A methionine, flexible and nonpolar, sits on a helix of a phage tail protein from Gammaproteobacteria, in a patch it shares with other methionines and a few charged residues. That patch is the target of a 117-residue nanobody. None of the nanobodies here has been made or assayed; all structures and outcomes are computed predictions, not measurements.

The target sequence, which may be one domain of the protein, is: MAKVTELKKPIKRGEKEITSINFQEPNSGSLRGLELMAIMRMDVTQVRKLVPRISDITEAEFDTLCPADLASVCADVVGFFME

The starting nanobody, numbered sequentially along its chain and not by an antibody scheme, is: QVQLQESGGGLVQPGGSLRLSCAASGSSISGYLVGWYRQAPGKQRELVAAITSSRAIQYADSVKGRFTISRDNAKNTVYLQMNSLKPEDTAVYYCTAFDVTEMEEYWGQGTQVTVSS

Structure prediction before any mutation:
């Protein structure tokens, strides 16, 4: 099930602004090298590695998120693993 | 409050099997993310297996096909069946439970598993 996260501070990508992130549902391959337990604790280092695997956002773009947007992304990503 | 108590560790020959149990008390962990970590002397603690309340399971690559995590809600207990044990599986095994709602993390004291000829 996909999830869209609206950004308070758009990501700049050249001439474009990205105002939302479209996340695809993760699968077991998405978690390779990562720990489900860490993702569920909102470990930012591991979420940073997961986000590019399930969206079109790069790690560098993830690093530009404001604190409020980072919190929203982490919460939405964790939501895929909750019922 | 949740208290976790591991049991079932011991000394076993290579190729052997052990079943670890993690009994929870204090409150139900049926809705929690639960798992097993292990730590060998001088090494970092590593994830072995985790299982969510929604039945999603993760195994470390090094144990896939040999270890099976399960839970028994009626007994408030989590298990780790360890088959085809190898010397590199030697470690202290820790049970952990995580309450995603309260962001509360619980750990057992660990049980030693030694795989040696």
């Amino acid at each position: 099930m996909a999830k869209v996260t609206e950004l308070k501070k758009p990501i700049k990508r050249g001439e474009k602004e990205i105002t939302s992130i479209n996340f695809q549902e993760p699968n077991s391959g998405s978690l390779r090298g990562l720990e489900l337990m860490a993702i569920m604790r909102m470990d930012v280092t591991q979420v940073r590695k997961l986000v590019p695997r399930i969206s079109d956002i790069t790690e560098a773009e993830f690093d530009t998120l404001c604190p409020a947007d980072l919190a929203s992304v982490c919460a939405d990503v964790v939501g895929f693993f909750m019922e | 409050q949740v208290q976790l108590q591991e049991s079932g560790g011991g000394l076993v020959q290579p190729g052997g099997s052990l079943r670890l149990s993690c009994a929870a008390s204090g409150s139900s962990i049926s809705g929690y993310l639960v798992g097993w970590y292990r730590q060998a002397p001088g090494k970092q603690r590593e994830l072995v297996a985790a299982i969510t309340s929604s039945r999603a399971i993760q195994y470390a690559d090094s144990v896939k096909g040999r270890f099976t995590i399960s839970r028994d809600n009626a007994k408030n207990t989590v298990y780790l069946q360890m088959n085809s044990l190898k010397p590199e599986d030697t470690a202290v095994y820790y049970c952990t439970a995580f309450d995603v709602t309260e962001m509360e993390e619980y750990w057992g004291q660990g049980t030693q598993v030694t795989v040696s000829s």

The methionine in question is Met37. In the starting model it is approached by the nanobody's Leu33 in CDR1, Ala50 in CDR2, Thr96 in CDR3 and Tyr37 in the framework. Nearby on the target lie Leu36, Met40 and Arg41, also helical, and Glu35, which belongs to a loop and is met by the nanobody's Tyr37 and Leu47. Each mutant is compared with the parent sequence, meaning the best design up to that point.

T96W is disfavored by the calculation. The nanobody's Thr96, in CDR3, rests against the target's Met37, whereas the tryptophan mutant cannot be placed reliably on the target. Aromatic rings often pair well with methionine, but an indole may need more room than this position offers. The starting design remains the parent.

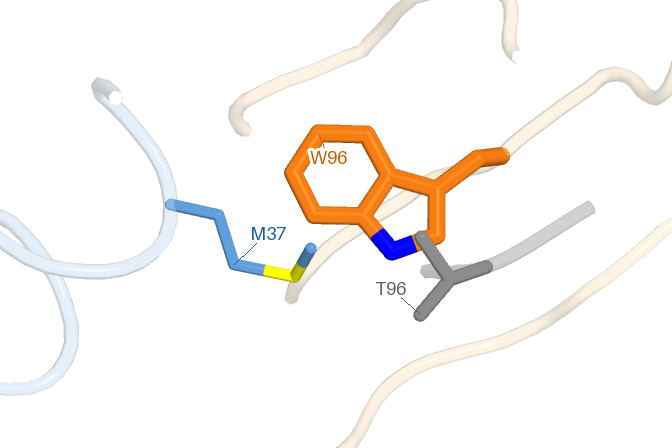
The T96W replacement beside target Met37, with the old side chain in gray, the new one in orange and the target in blue. Dashes in these pictures mark polar contacts in a single prediction; only those that persist from model to model count as bonds in the text.

With S54V, predicted affinity is essentially unchanged. Ser54 in CDR2 lies against the target's Glu83, and valine makes no persistent contact in its place. The serine contact evidently contributes little in this setting, and the replacement is not kept.

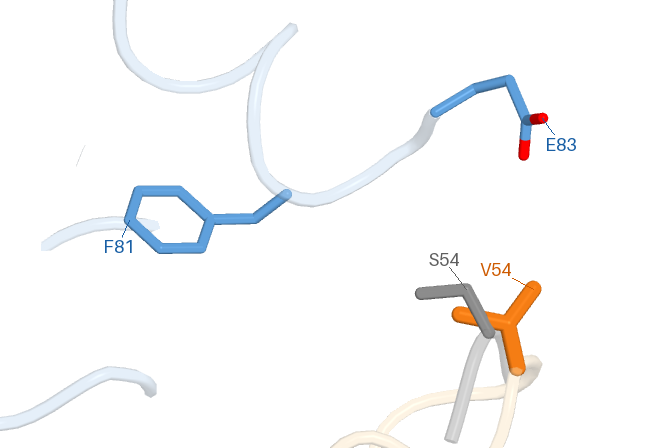
S54V, shown with target Phe81 and Glu83.

The calculation is similarly indifferent to T52V. Thr52, also in CDR2, only grazes the target's Leu36, while valine brushes Leu36, Met40, Phe81 and Met82. Exchanging a hydroxyl for a methyl suits these nonpolar neighbors in principle, but the contacts are probably too light to matter. Threonine stays.

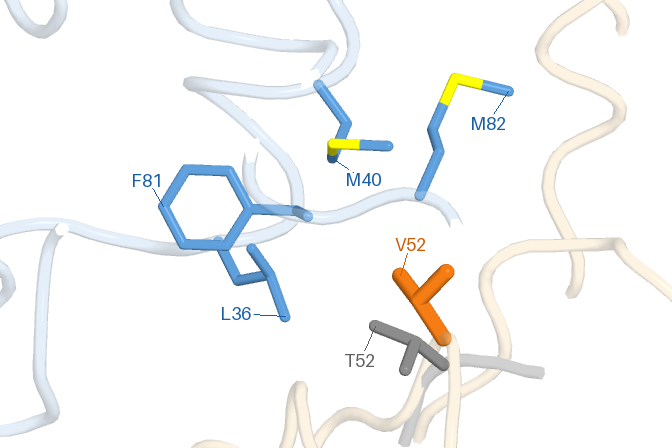
T52V among target Leu36, Met40, Phe81 and Met82.

Predicted affinity falls with F98E. The ring of Phe98 in CDR3 lies against the target's Met40 and Arg41, and with glutamate there the model finds no dependable binding arrangement. A carboxylate could in principle pair with the arginine, but it cannot provide a broad nonpolar face for the methionine. That loss is the likely cost, and Phe98 is retained.

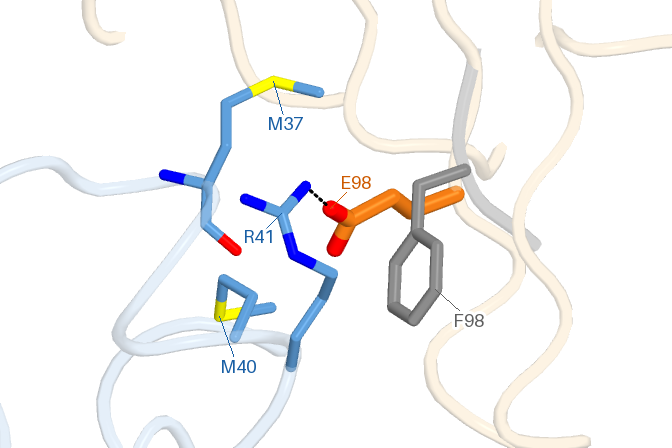
F98E, with target Met37, Met40 and Arg41.

Q58N is disfavored by the calculation. Gln58 in CDR2 hydrogen-bonds to the target backbone at Leu34 and Leu36 and also leans on Leu36; the asparagine mutant has no well-defined placement. Asparagine keeps the amide but is shorter by a methylene. Because backbone groups cannot swing out to meet a partner as side chains can, the shorter amide may simply fail to reach. The parent keeps glutamine.

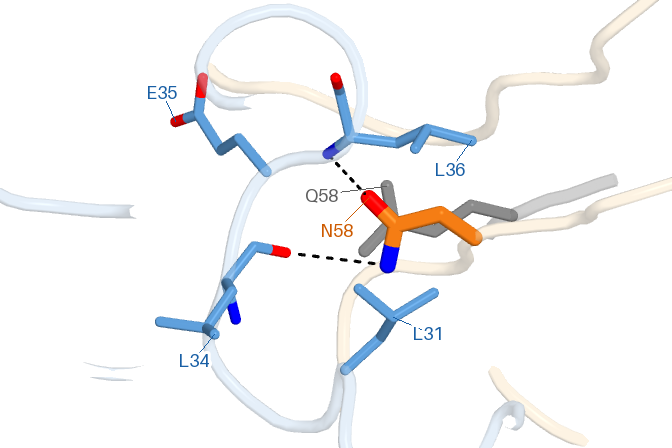
Position 58 in Q58N, near target Leu31, Leu34, Glu35 and Leu36.

V100Y also lowers predicted affinity. Val100 in CDR3 nestles against the target's Met40 and Met82, while the tyrosine mutant yields no trustworthy complex. A long, rigid ring ending in a hydroxyl is plausibly a poor match for a space that a compact aliphatic group already occupies. The replacement is dropped.

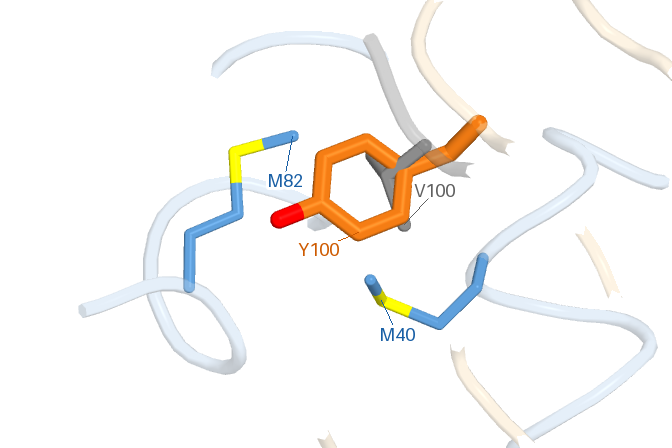
V100Y next to target Met40 and Met82.

S54P is neutral in the calculation. Like valine, proline gives up the contact between position 54 and the target's Glu83 and forms no lasting one of its own. The nanobody's Thr52 meanwhile gains a hydrogen bond to the backbone of target Phe81. These changes may offset each other, or both may be minor, and the parent is unchanged.

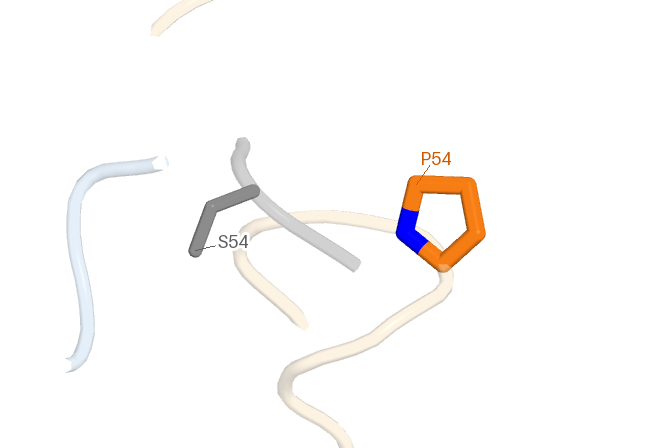
S54P, with the earlier nanobody superimposed on the new pose and no target residue near enough to draw.

For S53G, predicted affinity holds about level. Ser53 in CDR2 has no consistent partner on the target, and glycine only skims Glu83. Removing a side chain that was doing little at the interface appears to cost little, but it brings no advantage, so serine is kept.

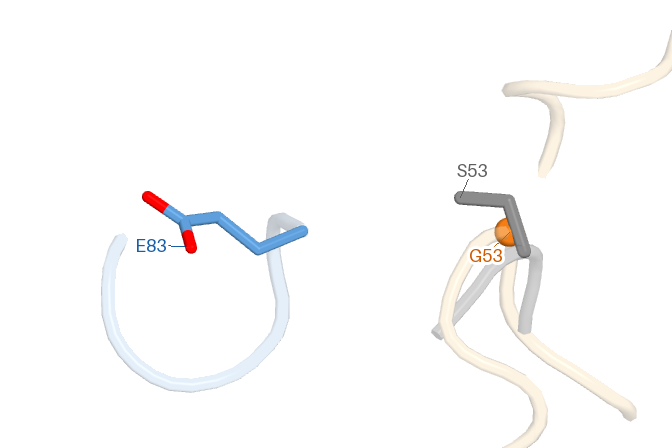
S53G alongside target Glu83.

With L33V, predicted affinity rises sharply. Leu33 in CDR1 touches the target's Leu36, Met37 and Met40, and the smaller valine keeps only the methionines. Elsewhere on the nanobody, Ala50 now meets Leu36, Thr52 and Ser54 both hydrogen-bond to the backbone of target Phe81, and Thr96 loses touch with Met37. The pattern suggests that leucine was a little too large, and that trimming it lets CDR2 settle onto the target. The Thr52 bond alone is unlikely to explain the gain, since it also appears in S54P. This mutant becomes the parent sequence.

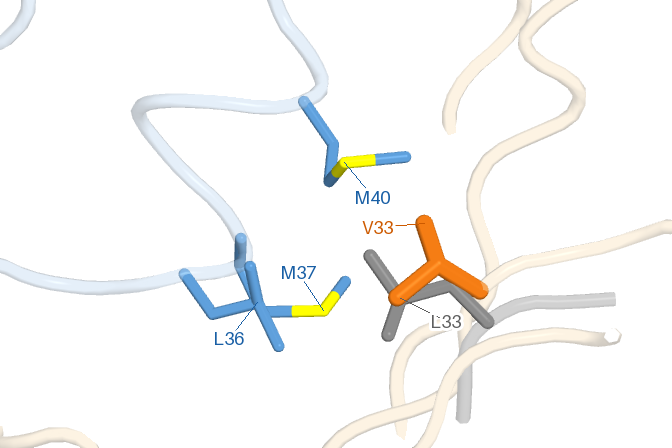
L33V facing target Leu36, Met37 and Met40.

Q58K is strongly disfavored by the calculation. In the new parent, Gln58 still bonds to the target backbone at Leu34 and Leu36, and it lies against Glu35 and Leu36. The lysine mutant cannot be docked with confidence, despite the nearby acid. Lysine can donate hydrogen bonds but cannot accept them, and it carries a charge that is costly to bury. Taken with Q58N, this suggests that the site needs both the amide and the reach of glutamine, which stays.

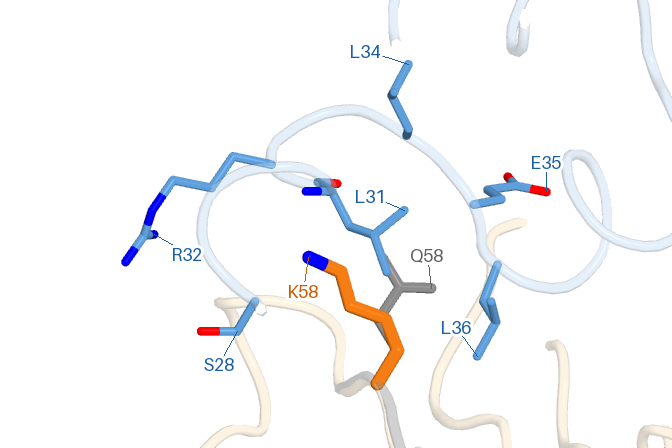
Q58K superimposed on the parent's pose, with target Ser28, Leu31, Arg32, Leu34, Glu35 and Leu36.

Predicted affinity falls with E105Q. Glu105 in CDR3 forms a salt bridge with the target's Arg41 in this parent, whereas glutamine makes only glancing contact with Met37 and Arg41. The nanobody's Val100 also loses its contact with target Met40. The two side chains are nearly the same shape, so the missing charge is the likely cause, perhaps because the ion pair helps position CDR3. Glutamate is retained.

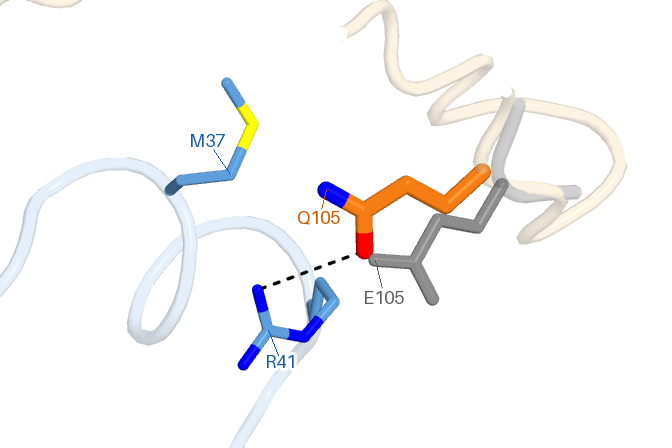
E105Q near target Met37 and Arg41.

V33R brings a steep fall in predicted affinity. Val33 sits against the target's Met37 and Met40, and with arginine the model no longer settles on a credible complex. A long, charged side chain probably suits neither the size nor the nonpolar character of this spot, and the positive charge of target Arg41 is close by. The parent keeps valine.

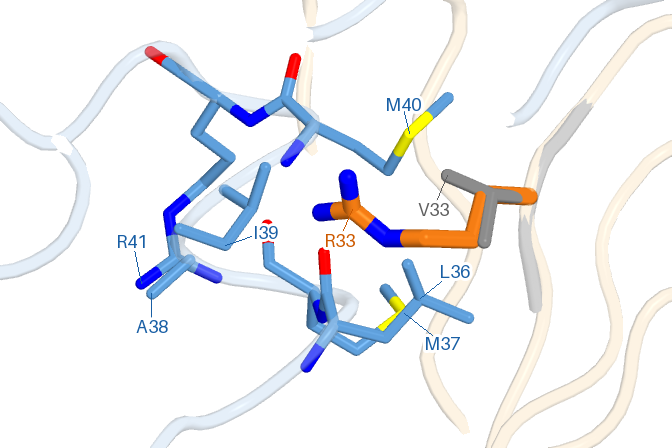
V33R overlaid on the parent's pose, with the target stretch from Leu36 to Arg41.

S54N is favored by the calculation. Ser54 in this parent hydrogen-bonds to the backbone of target Phe81; asparagine bonds instead to the backbone of Phe80 and lies along Phe81, Met82 and Glu83. The nanobody's Ser53 gains a hydrogen bond to the Glu83 backbone, and its Leu47 reaches Met37, while Tyr37 loses its packing against Glu35. An amide seems well suited to the exposed backbone where the target's last helix ends. Valine and proline offer no such group, although they were tried before L33V, so the comparison is imperfect. The replacement is carried forward.

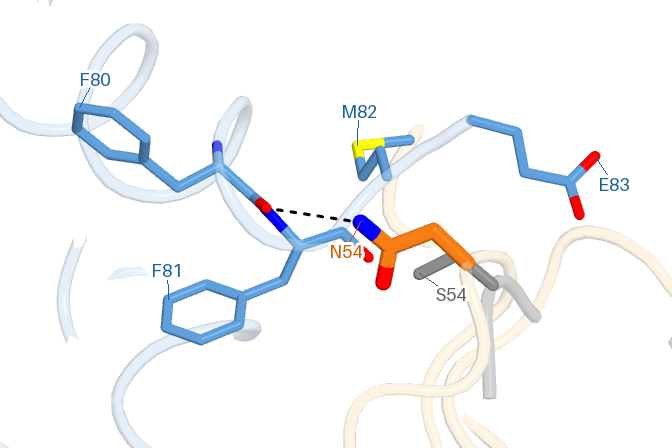
S54N with target Phe80, Phe81, Met82 and Glu83.

Predicted affinity rises with A56F. Ala56 in CDR2 touches only the target's Phe81, while phenylalanine keeps that contact and extends to Asn27, Leu31 and Leu36. The ring apparently covers a largely hydrophobic surface that a methyl group leaves vacant. Added bulk is welcome here, presumably because there is room for it, and this mutant becomes the parent sequence.

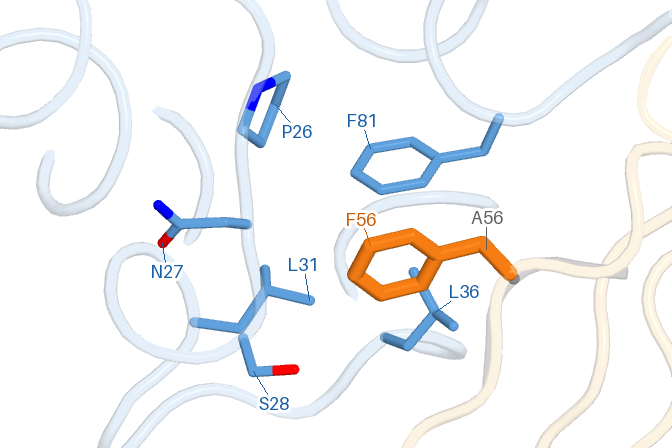
A56F among target Pro26, Asn27, Ser28, Leu31, Leu36 and Phe81.

Y32W makes no appreciable difference to predicted affinity. Neither tyrosine nor tryptophan at this CDR1 position engages the target consistently, so the larger ring has nothing to cover. The nanobody's Leu47 loses its contact with target Met37, apparently at little cost. Tyr32 is left in place.

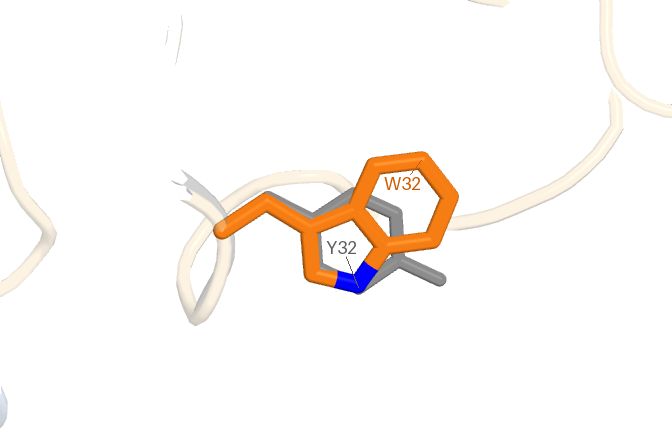
Y32W, with no target residue close enough to be shown.

V33F is heavily disfavored by the calculation. Phenylalanine retains valine's contacts with the target's Met37 and Met40 and adds Phe81 and Met82, and the nanobody's Glu105 regains its salt bridge to Arg41. These contacts do not explain the result. The ring may crowd the center of the interface, which would fit the finding that leucine and arginine, both larger than valine, also fare worse here. Val33 stays.

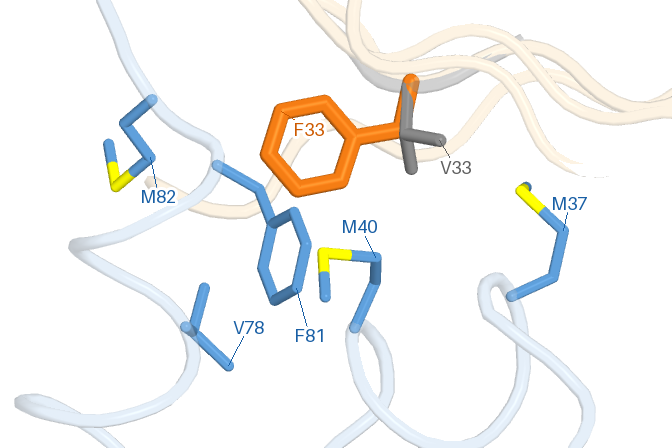
V33F with target Met37, Met40, Val78, Phe81 and Met82.

The best design overall is L33V+S54N+A56F. Its modelled interface is confidently defined, and its predicted affinity is far above that of the starting nanobody.

Its sequence is: QVQLQESGGGLVQPGGSLRLSCAASGSSISGYVVGWYRQAPGKQRELVAAITSNRFIQYADSVKGRFTISRDNAKNTVYLQMNSLKPEDTAVYYCTAFDVTEMEEYWGQGTQVTVSS

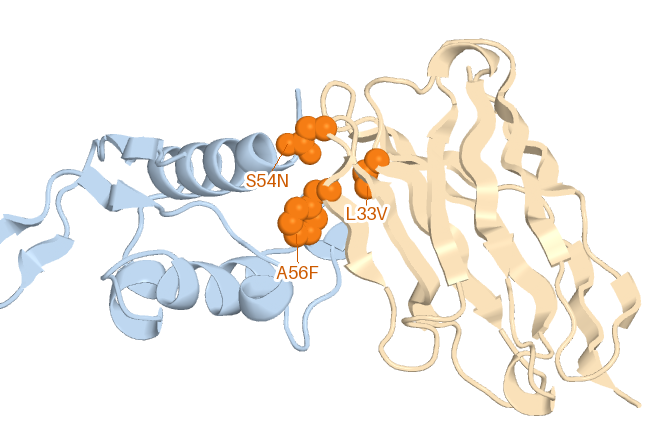
The whole final complex, with the target in pale blue, the nanobody in pale orange and the side chains that differ from the start as orange spheres.

For this target, the predictions favor a binder that covers the hydrophobic patch of Leu36, Met37, Met40 and Phe81 without crowding it. Nanobody position 33 does best with a small nonpolar side chain, valine, against the methionines, while position 56 has room for an aromatic ring reaching target Leu31, Leu36 and Phe81. In CDR3, Phe98 and the compact Val100 supply nonpolar cover for target Met40.

Around this core, the predictions favor polar groups of the right length: Gln58 for the target backbone at Leu34 and Leu36, and Asn54, accompanied by Thr52 and Ser53, for the backbone at Phe80, Phe81 and Glu83. A negative charge at position 105 is also preferred, although its salt bridge to target Arg41 is not present in every model. Framework Tyr37 and Leu47 meet the target's Glu35 and Met37, but their importance is untested. The changes to avoid, by these calculations, are large rings at 33, 96 or 100, arginine at 33, glutamate at 98, and a shorter or positively charged side chain at 58.